Biochemist: The target is a YncE family protein from Pseudomonas.

Target sequence: MEGVASDGRYLYAAEDRDLDGRILRYDPETGGLTVLREGLQRSEGVAACPDGSVFYTEKKRGHVMRLHEGAEDEVVLNGLNAPSFLLCDSEGLWITEDSTHNARALLLPPDGPLQVIVRRLRSAQSLLPIGPGRYLLAEQGRDRILEIERQKSEL

Starting binder: MVKVKVKKKSKELLKILKKKKKEFMELFEKIVSEEDRKEIEKLFKKMEKQFDMMIKILEEIKEE

Structure prediction before any mutation:
């Protein structure tokens, strides 16, 4: 559940508009609000990772983008099915897909590769951490909440 | 490995969600000045609605 994220220094917000969505950055030290990106197509999610990376989605373009202030952003993932919300933690970047069929909850670890954690969802939306390795996932298309529990492999 | 479970109605889970919603909203209020809130208030409301959707889903699940 992240249309707003903090990296401990800045607050980032994704503005969801069909054709001119924006990524905004708020600087609490100066009180400044900066438009970092504009012209985005349905950016519903933004996340800040422990390593300082900032990512955002473009739902209509099927992208997850890495923000590069002062340079061109990198397409990190493409061909996704209505990517919507992002969450970043020590396990990596989580992505949910808001497509009405065959939507997924995905995890991109810092060193890859992309993992499919849950599949065959209908409109996966908010992903919320509730404890070590435990997450709640809102599946809007079935009006239900899923719990995802990851247990690290031994060895 | 990964285990995925459909959640049933739970007073504990509802309390967790309401607490996390409150903590999230309070954190952003501490960070964003009152003047700047006008510019991003719509985005705060969108975040609040996402929490409210999850809470509503859990509250509407029938218990057996």
């Amino acid at each position: 559940m992240e249309g707003v994220a903090s990296d401990g220094r800045y607050l980032y917000a994704a503005e969801d508009r069909d054709l001119d969505g924006r990524i905004l950055r708020y600087d609490p030290e100066t009180g400044g609000l900066t438009v970092l990106r504009e012209g985005l197509q349905r950016s519903e999610g933004v996340a800040a990772c422990p390593d300082g990376s900032v990512f955002y989605t473009e739902k209509k373009r099927g992208h997850v983008m890495r923000l590069h202030e002062g340079a061109e952003d990198e397409v990190v993932l493409n061909g996704l099915n209505a990517p919507s919300f992002l969450l970043c933690d020590s396990e990596g970047l989580w992505i949910t897909e808001d497509s009405t069929h065959n939507a997924r909850a995905l995890l991109l670890p810092p060193d890859g590769p992309l993992q499919v954690i849950v599949r065959r969802l209908r409109s996966a939306q908010s992903l919320l951490p509730i404890g070590p390795g435990r997450y709640l996932l809102a599946e809007q298309g079935r009006d239900r909440i899923l719990e995802i529990e990851r247990q690290k492999s031994e060895l | 490995m990964v285990k995925v479970k459909v959640k049933k109605k739970s007073k504990e889970l509802l309390k967790i969600l309401k607490k996390k919603k409150k903590e999230f909203m309070e954190l952003f209020e501490k960070i964003v000045s009152e003047e700047d809130r006008k510019e991003i208030e719509k985005l705060f409301k969108k975040m609040e609605k996402q929490f409210d959707m999850m809470i509503k889903i859990l509250e509407e699940i029938k218990e057996e």

Structural biologist: All structures and binding effects here are computed; none is measured.

Biochemist: The binder's Lys5 makes a backbone hydrogen bond with the target's Glu147. What would you expect from valine in its place?

Structural biologist: Expect stronger binding, probably, so this becomes the working design. The backbone bond stays, and new contacts appear elsewhere, including a salt bridge from binder Lys46 to target Asp16. Valine favors strands and may steady this one.

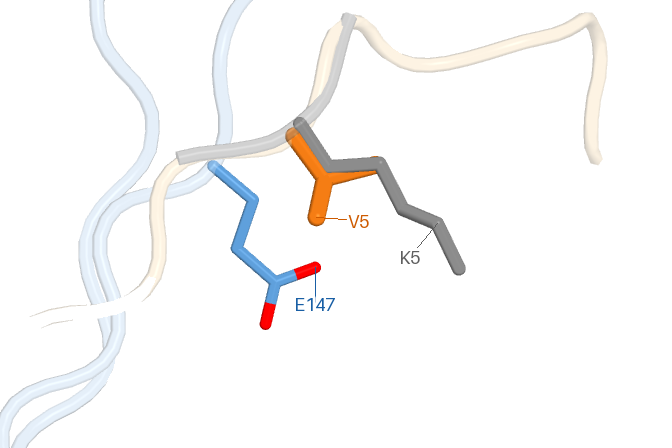
Valine (orange) in place of Lys5 (gray), beside target Glu147 (blue). Here and below, any dashes link polar atoms that lie close in one sampled model; only those that persist from model to model count as bonds in the text.

Biochemist: Ile57, in the binder's second helix, packs against target Asp143, Arg144 and Ile145. Imagine glycine there. How would affinity compare?

Structural biologist: Far lower, by prediction, with no reliable placement of the binder. Glycine probably both empties the site and loosens the helix.

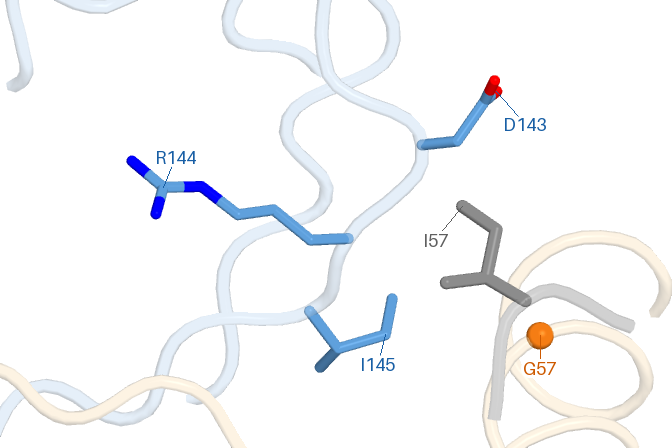
Glycine in place of Ile57, with target Asp143, Arg144 and Ile145.

Biochemist: Leu17, in the first helix, rests on target Leu136. Is complex formation favored by phenylalanine in its place?

Structural biologist: Strongly disfavored, the prediction says. No trustworthy bound arrangement emerges, so I can only guess that the ring is too bulky.

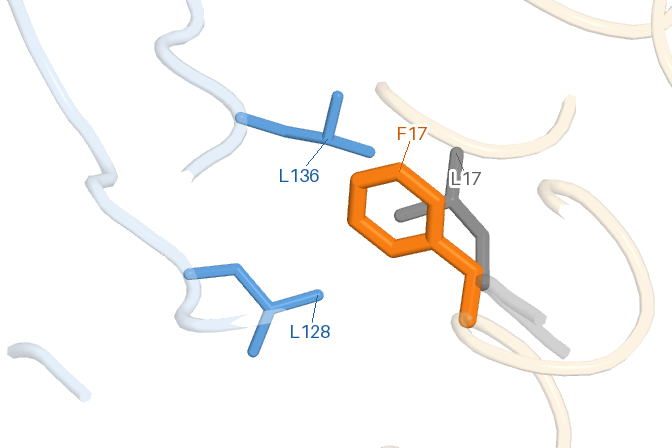
Phenylalanine in place of Leu17, with target Leu128 and Leu136.

Biochemist: Back to Ile57 and its contacts with target residues 143 to 145. Does valine there make a weaker or stronger partner?

Structural biologist: Much weaker, in the model. Valine touches Arg144 and Ile145 but loses Asp143, and binder Met53 leaves target Gln140. It seems too short.

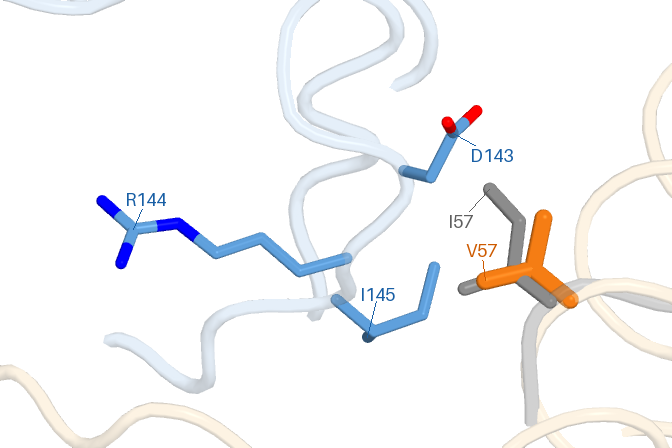
Valine in place of Ile57, with target Asp143, Arg144 and Ile145.

Biochemist: And what would you expect from leucine in place of Ile57, against that same patch?

Structural biologist: Expect weaker binding, though a milder loss. Leucine keeps Asp143 and Ile145 but misses Arg144. Together, these variants suggest that isoleucine's size and branching both matter.

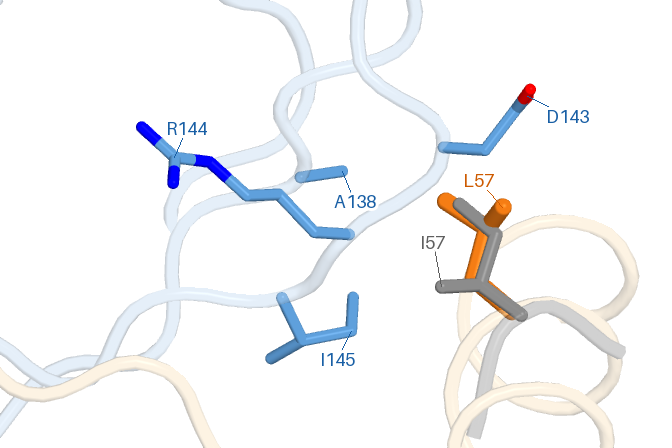
Leucine in place of Ile57, with target Ala138, Asp143, Arg144 and Ile145.

Biochemist: Lys20, in the first helix, leans on target Leu128. How would affinity compare with alanine in its place?

Structural biologist: Lower, as predicted. Alanine still touches Leu128, so the contacts leave this unexplained. Perhaps lysine's long chain covers more hydrophobic surface.

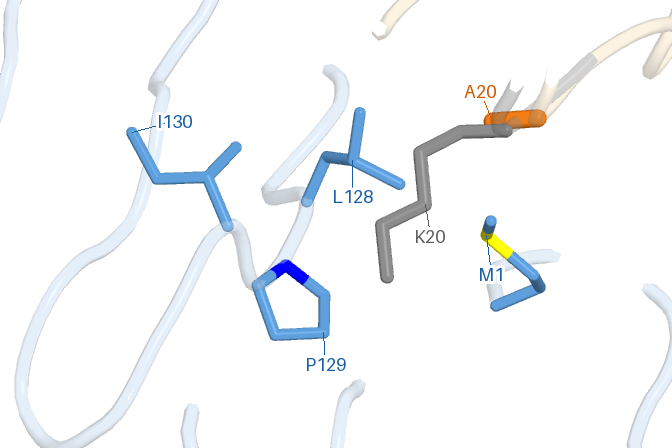
Alanine in place of Lys20, with target Leu128, Pro129 and Ile130.

Biochemist: Met54, in the second helix, meets target Leu136, Ala138 and Ile145. Does leucine in its place favor the complex?

Structural biologist: The model strongly disfavors it. Leucine retains Ala138 and Ile145 but loses Leu136. This hydrophobic patch probably needs methionine's flexible reach.

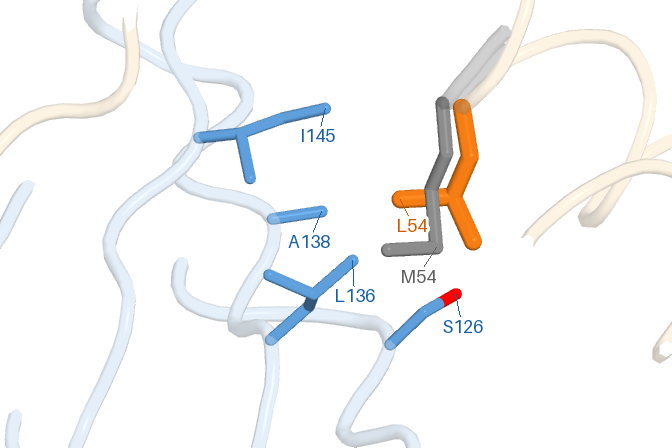
Leucine in place of Met54, with target Leu136, Ala138 and Ile145.

Biochemist: Leu43, in the same helix, contacts target Ala13 and Glu15. Is the variant with proline there a weaker or stronger partner?

Structural biologist: Stronger, it appears from the prediction, and it becomes the working design. Proline adds target Ala14, while binder Ile40 shifts from target Tyr26 to Ala13 and Leu24. Proline usually disrupts helices, but here its compact ring may let the helix settle closer.

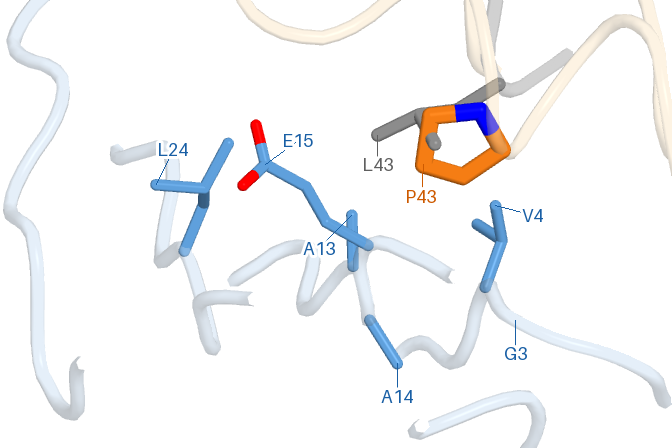
Proline in place of Leu43, with target Ala13, Ala14, Glu15 and Leu24.

Biochemist: The backbone of binder Lys30 hydrogen-bonds to target Tyr26. What would you expect from alanine in its place?

Structural biologist: Expect roughly unchanged binding, so Lys30 stays. Alanine makes no lasting contact, and binder Val32 also loses its bond to Tyr26. Those bonds seem to contribute little.

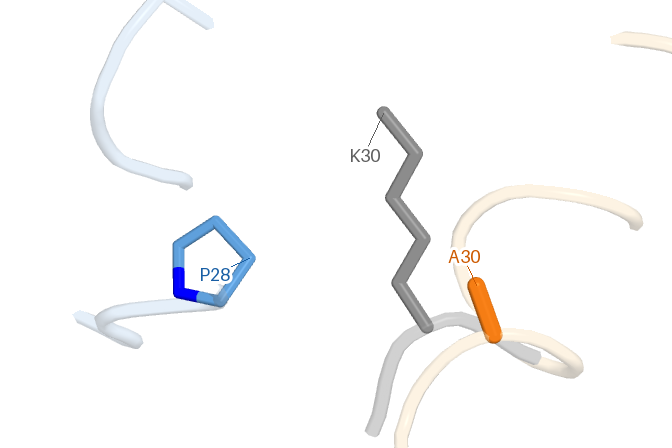
Alanine in place of Lys30, near target Pro28.

Biochemist: Asp36, in the second helix, lies against target Tyr26. Imagine arginine there. How would affinity compare?

Structural biologist: Comparable, by prediction, and Asp36 stays. Arginine keeps Tyr26, reaches target Leu33 and bonds to the backbone of target Gly31. But binder Glu39 loses its salt bridge to target Arg22, so gains and losses may cancel.

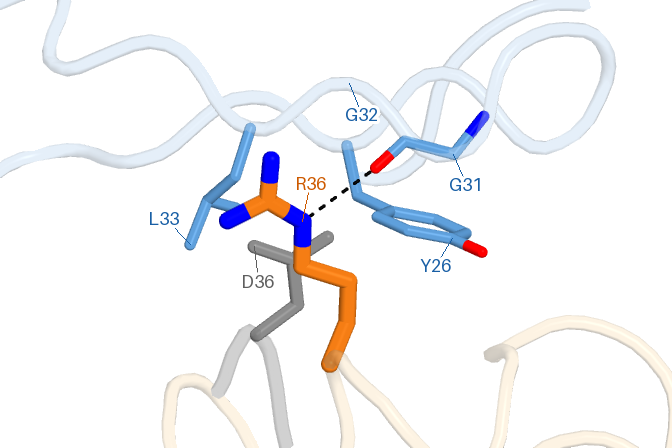
Arginine in place of Asp36, with target Tyr26, Gly31 and Leu33.

Biochemist: Binder Lys7 pairs its backbone with target Ile145, packs along residues 145 to 147 and salt-bridges Glu147. Binder Lys42 has no stable contact. Is the complex favored by valine in place of Lys7 together with glutamine in place of Lys42?

Structural biologist: Favored, in the model, and both join the working design. Val7 keeps the pairing and packing without the salt bridge, while Gln42 bonds to the backbone of target Asp16. Either change could be responsible.

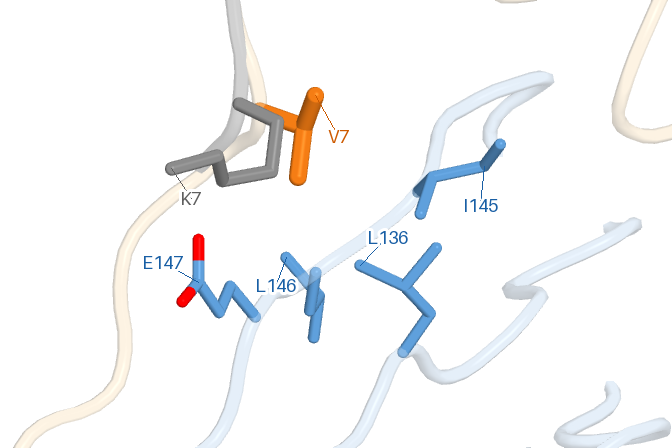
Valine in place of Lys7, with target Ile145, Leu146 and Glu147.

Biochemist: The binder's Met1 pairs its backbone with target Gln151. Does histidine in its place make a weaker or stronger partner?

Structural biologist: Apparently neither, by prediction, so Met1 stays. The bond persists, presumably because it needs no particular side chain.

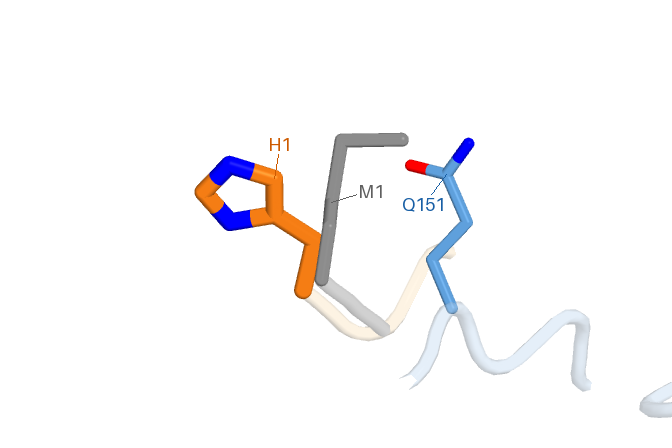
Histidine in place of Met1, beside target Gln151.

Biochemist: Binder Lys3 pairs its backbone with target Glu149, while binder Ser33, in a loop, has no persistent contact. What would you expect from serine in place of Lys3 plus threonine in place of Ser33?

Structural biologist: Expect much the same binding; neither is kept. Ser3 preserves the pairing and Thr33 remains unengaged, which probably explains it.

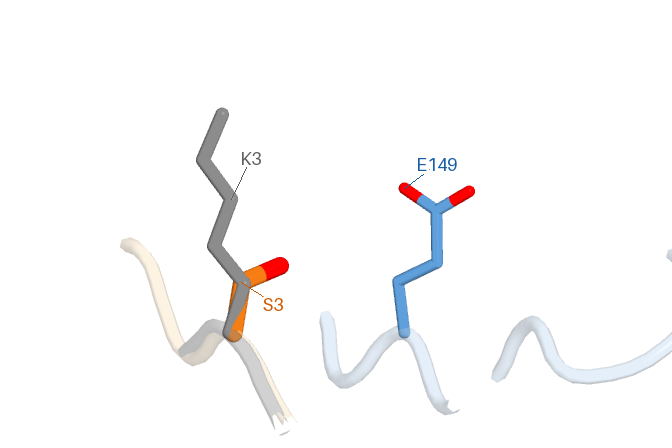
Serine in place of Lys3, beside target Glu149.

Biochemist: Gln50, in the second helix, touches target Phe85 and hydrogen-bonds to target Gln125 and Ser126. How would affinity compare with histidine in its place?

Structural biologist: Comparable, as computed, so Gln50 stays. Histidine keeps only Phe85. The lost bonds may be worth little more than bonds to water, though the contacts cannot settle that.

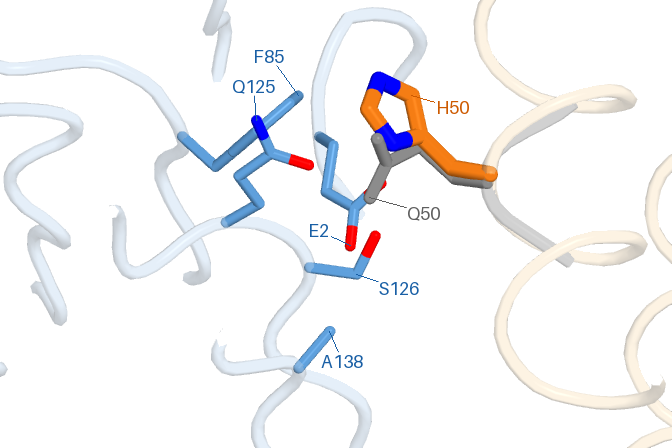
Histidine in place of Gln50, with target Phe85, Gln125 and Ser126.

Biochemist: Return to binder Met1 and its backbone bond with target Gln151. Does lysine there favor or disfavor the complex?

Structural biologist: Neither, the model says, and Met1 remains. As with histidine, the bond survives, again suggesting that the backbone does the work.

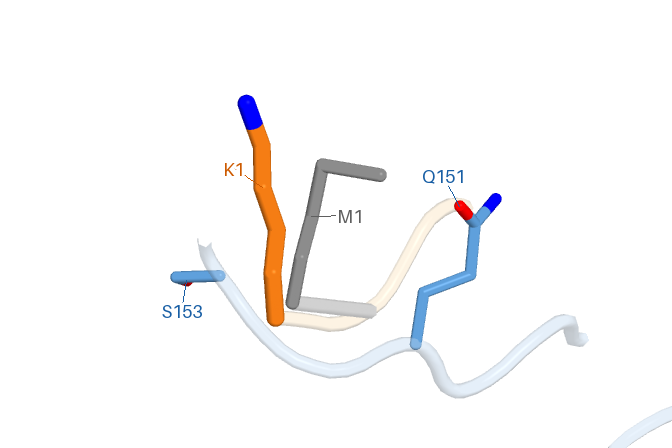
Lysine in place of Met1, with target Gln151 and Ser153.

Biochemist: Val6, in the binder's strand, packs against target Arg144 and Leu146. Is the variant with proline there weaker or stronger?

Structural biologist: Apparently neither, as modelled, so Val6 stays. Proline loses Arg144 but holds Leu146. Its lack of an amide hydrogen may be tolerable because the backbone pairing falls to its neighbors.

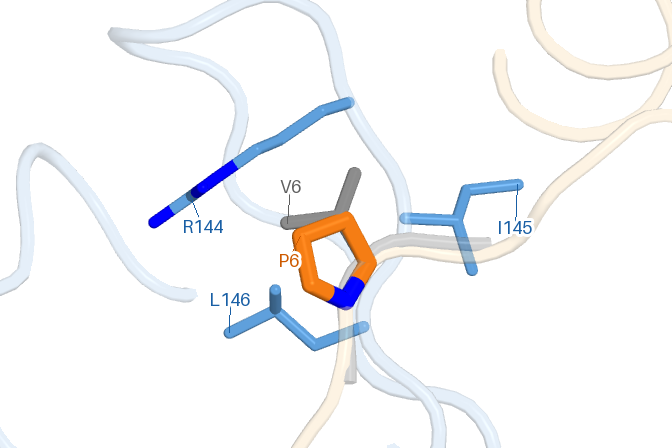
Proline in place of Val6, with target Arg144, Ile145 and Leu146.

Biochemist: Binder Val2 rests against target Arg150. What would you expect from threonine in its place?

Structural biologist: Expect roughly unchanged binding, and Val2 stays. Similarly shaped, threonine keeps the packing and adds a hydrogen bond to Arg150, which may merely replace one with water.

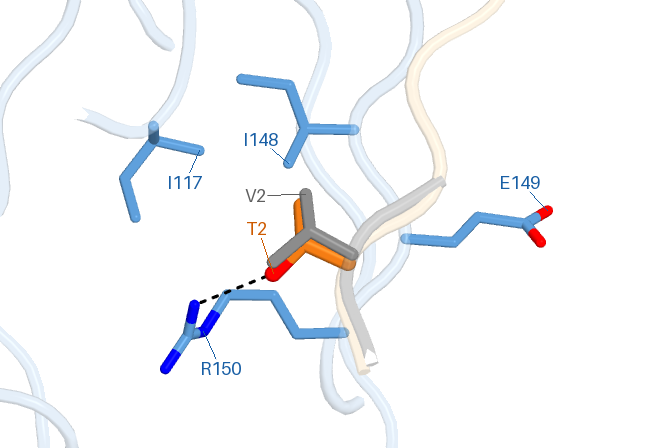
Threonine in place of Val2, with target Glu149 and Arg150.

Biochemist: Which design comes out best overall?

Structural biologist: The one with valine in place of Lys5 and Lys7, glutamine in place of Lys42 and proline in place of Leu43. It is predicted to bind far better than the start, with a confidently modelled interface.

Final binder: MVKVVVVKKSKELLKILKKKKKEFMELFEKIVSEEDRKEIEQPFKKMEKQFDMMIKILEEIKEE

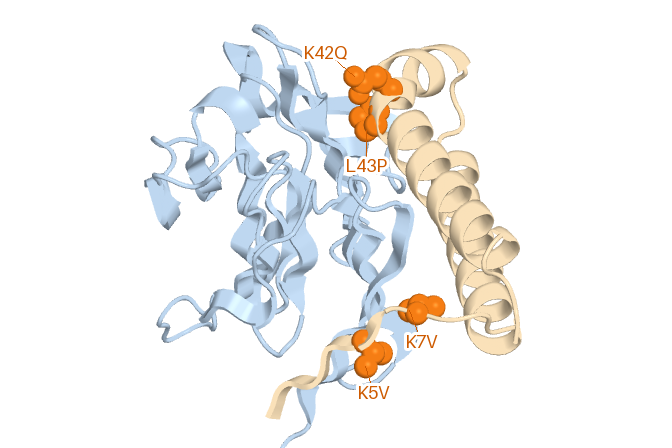
The final complex, with the target pale blue, the binder pale orange and the changed side chains as orange spheres.

Biochemist: So what does this target want from a binder?

Structural biologist: The predictions favor a strand whose backbone pairs with target Ile145, Glu147, Glu149 and Gln151. Valine suits binder position 5, while position 1 tolerates varied side chains.

They also favor closely fitted hydrophobic groups on the helices: Met54 against target Leu136, Ala138 and Ile145, and Ile57 against target residues 143 to 145. Leucine is preferred over phenylalanine at binder position 17, and lysine over alanine at 20. Compact Pro43 suits target Ala13 to Glu15. Val7 and Gln42 are supported only as a pair.

Avoid shrinking or reshaping the side chains at binder positions 54 and 57, or adding bulk at 17, where even conservative changes carry predicted penalties. The extra hydrogen bonds from binder positions 2 and 36 bring no clear predicted gain.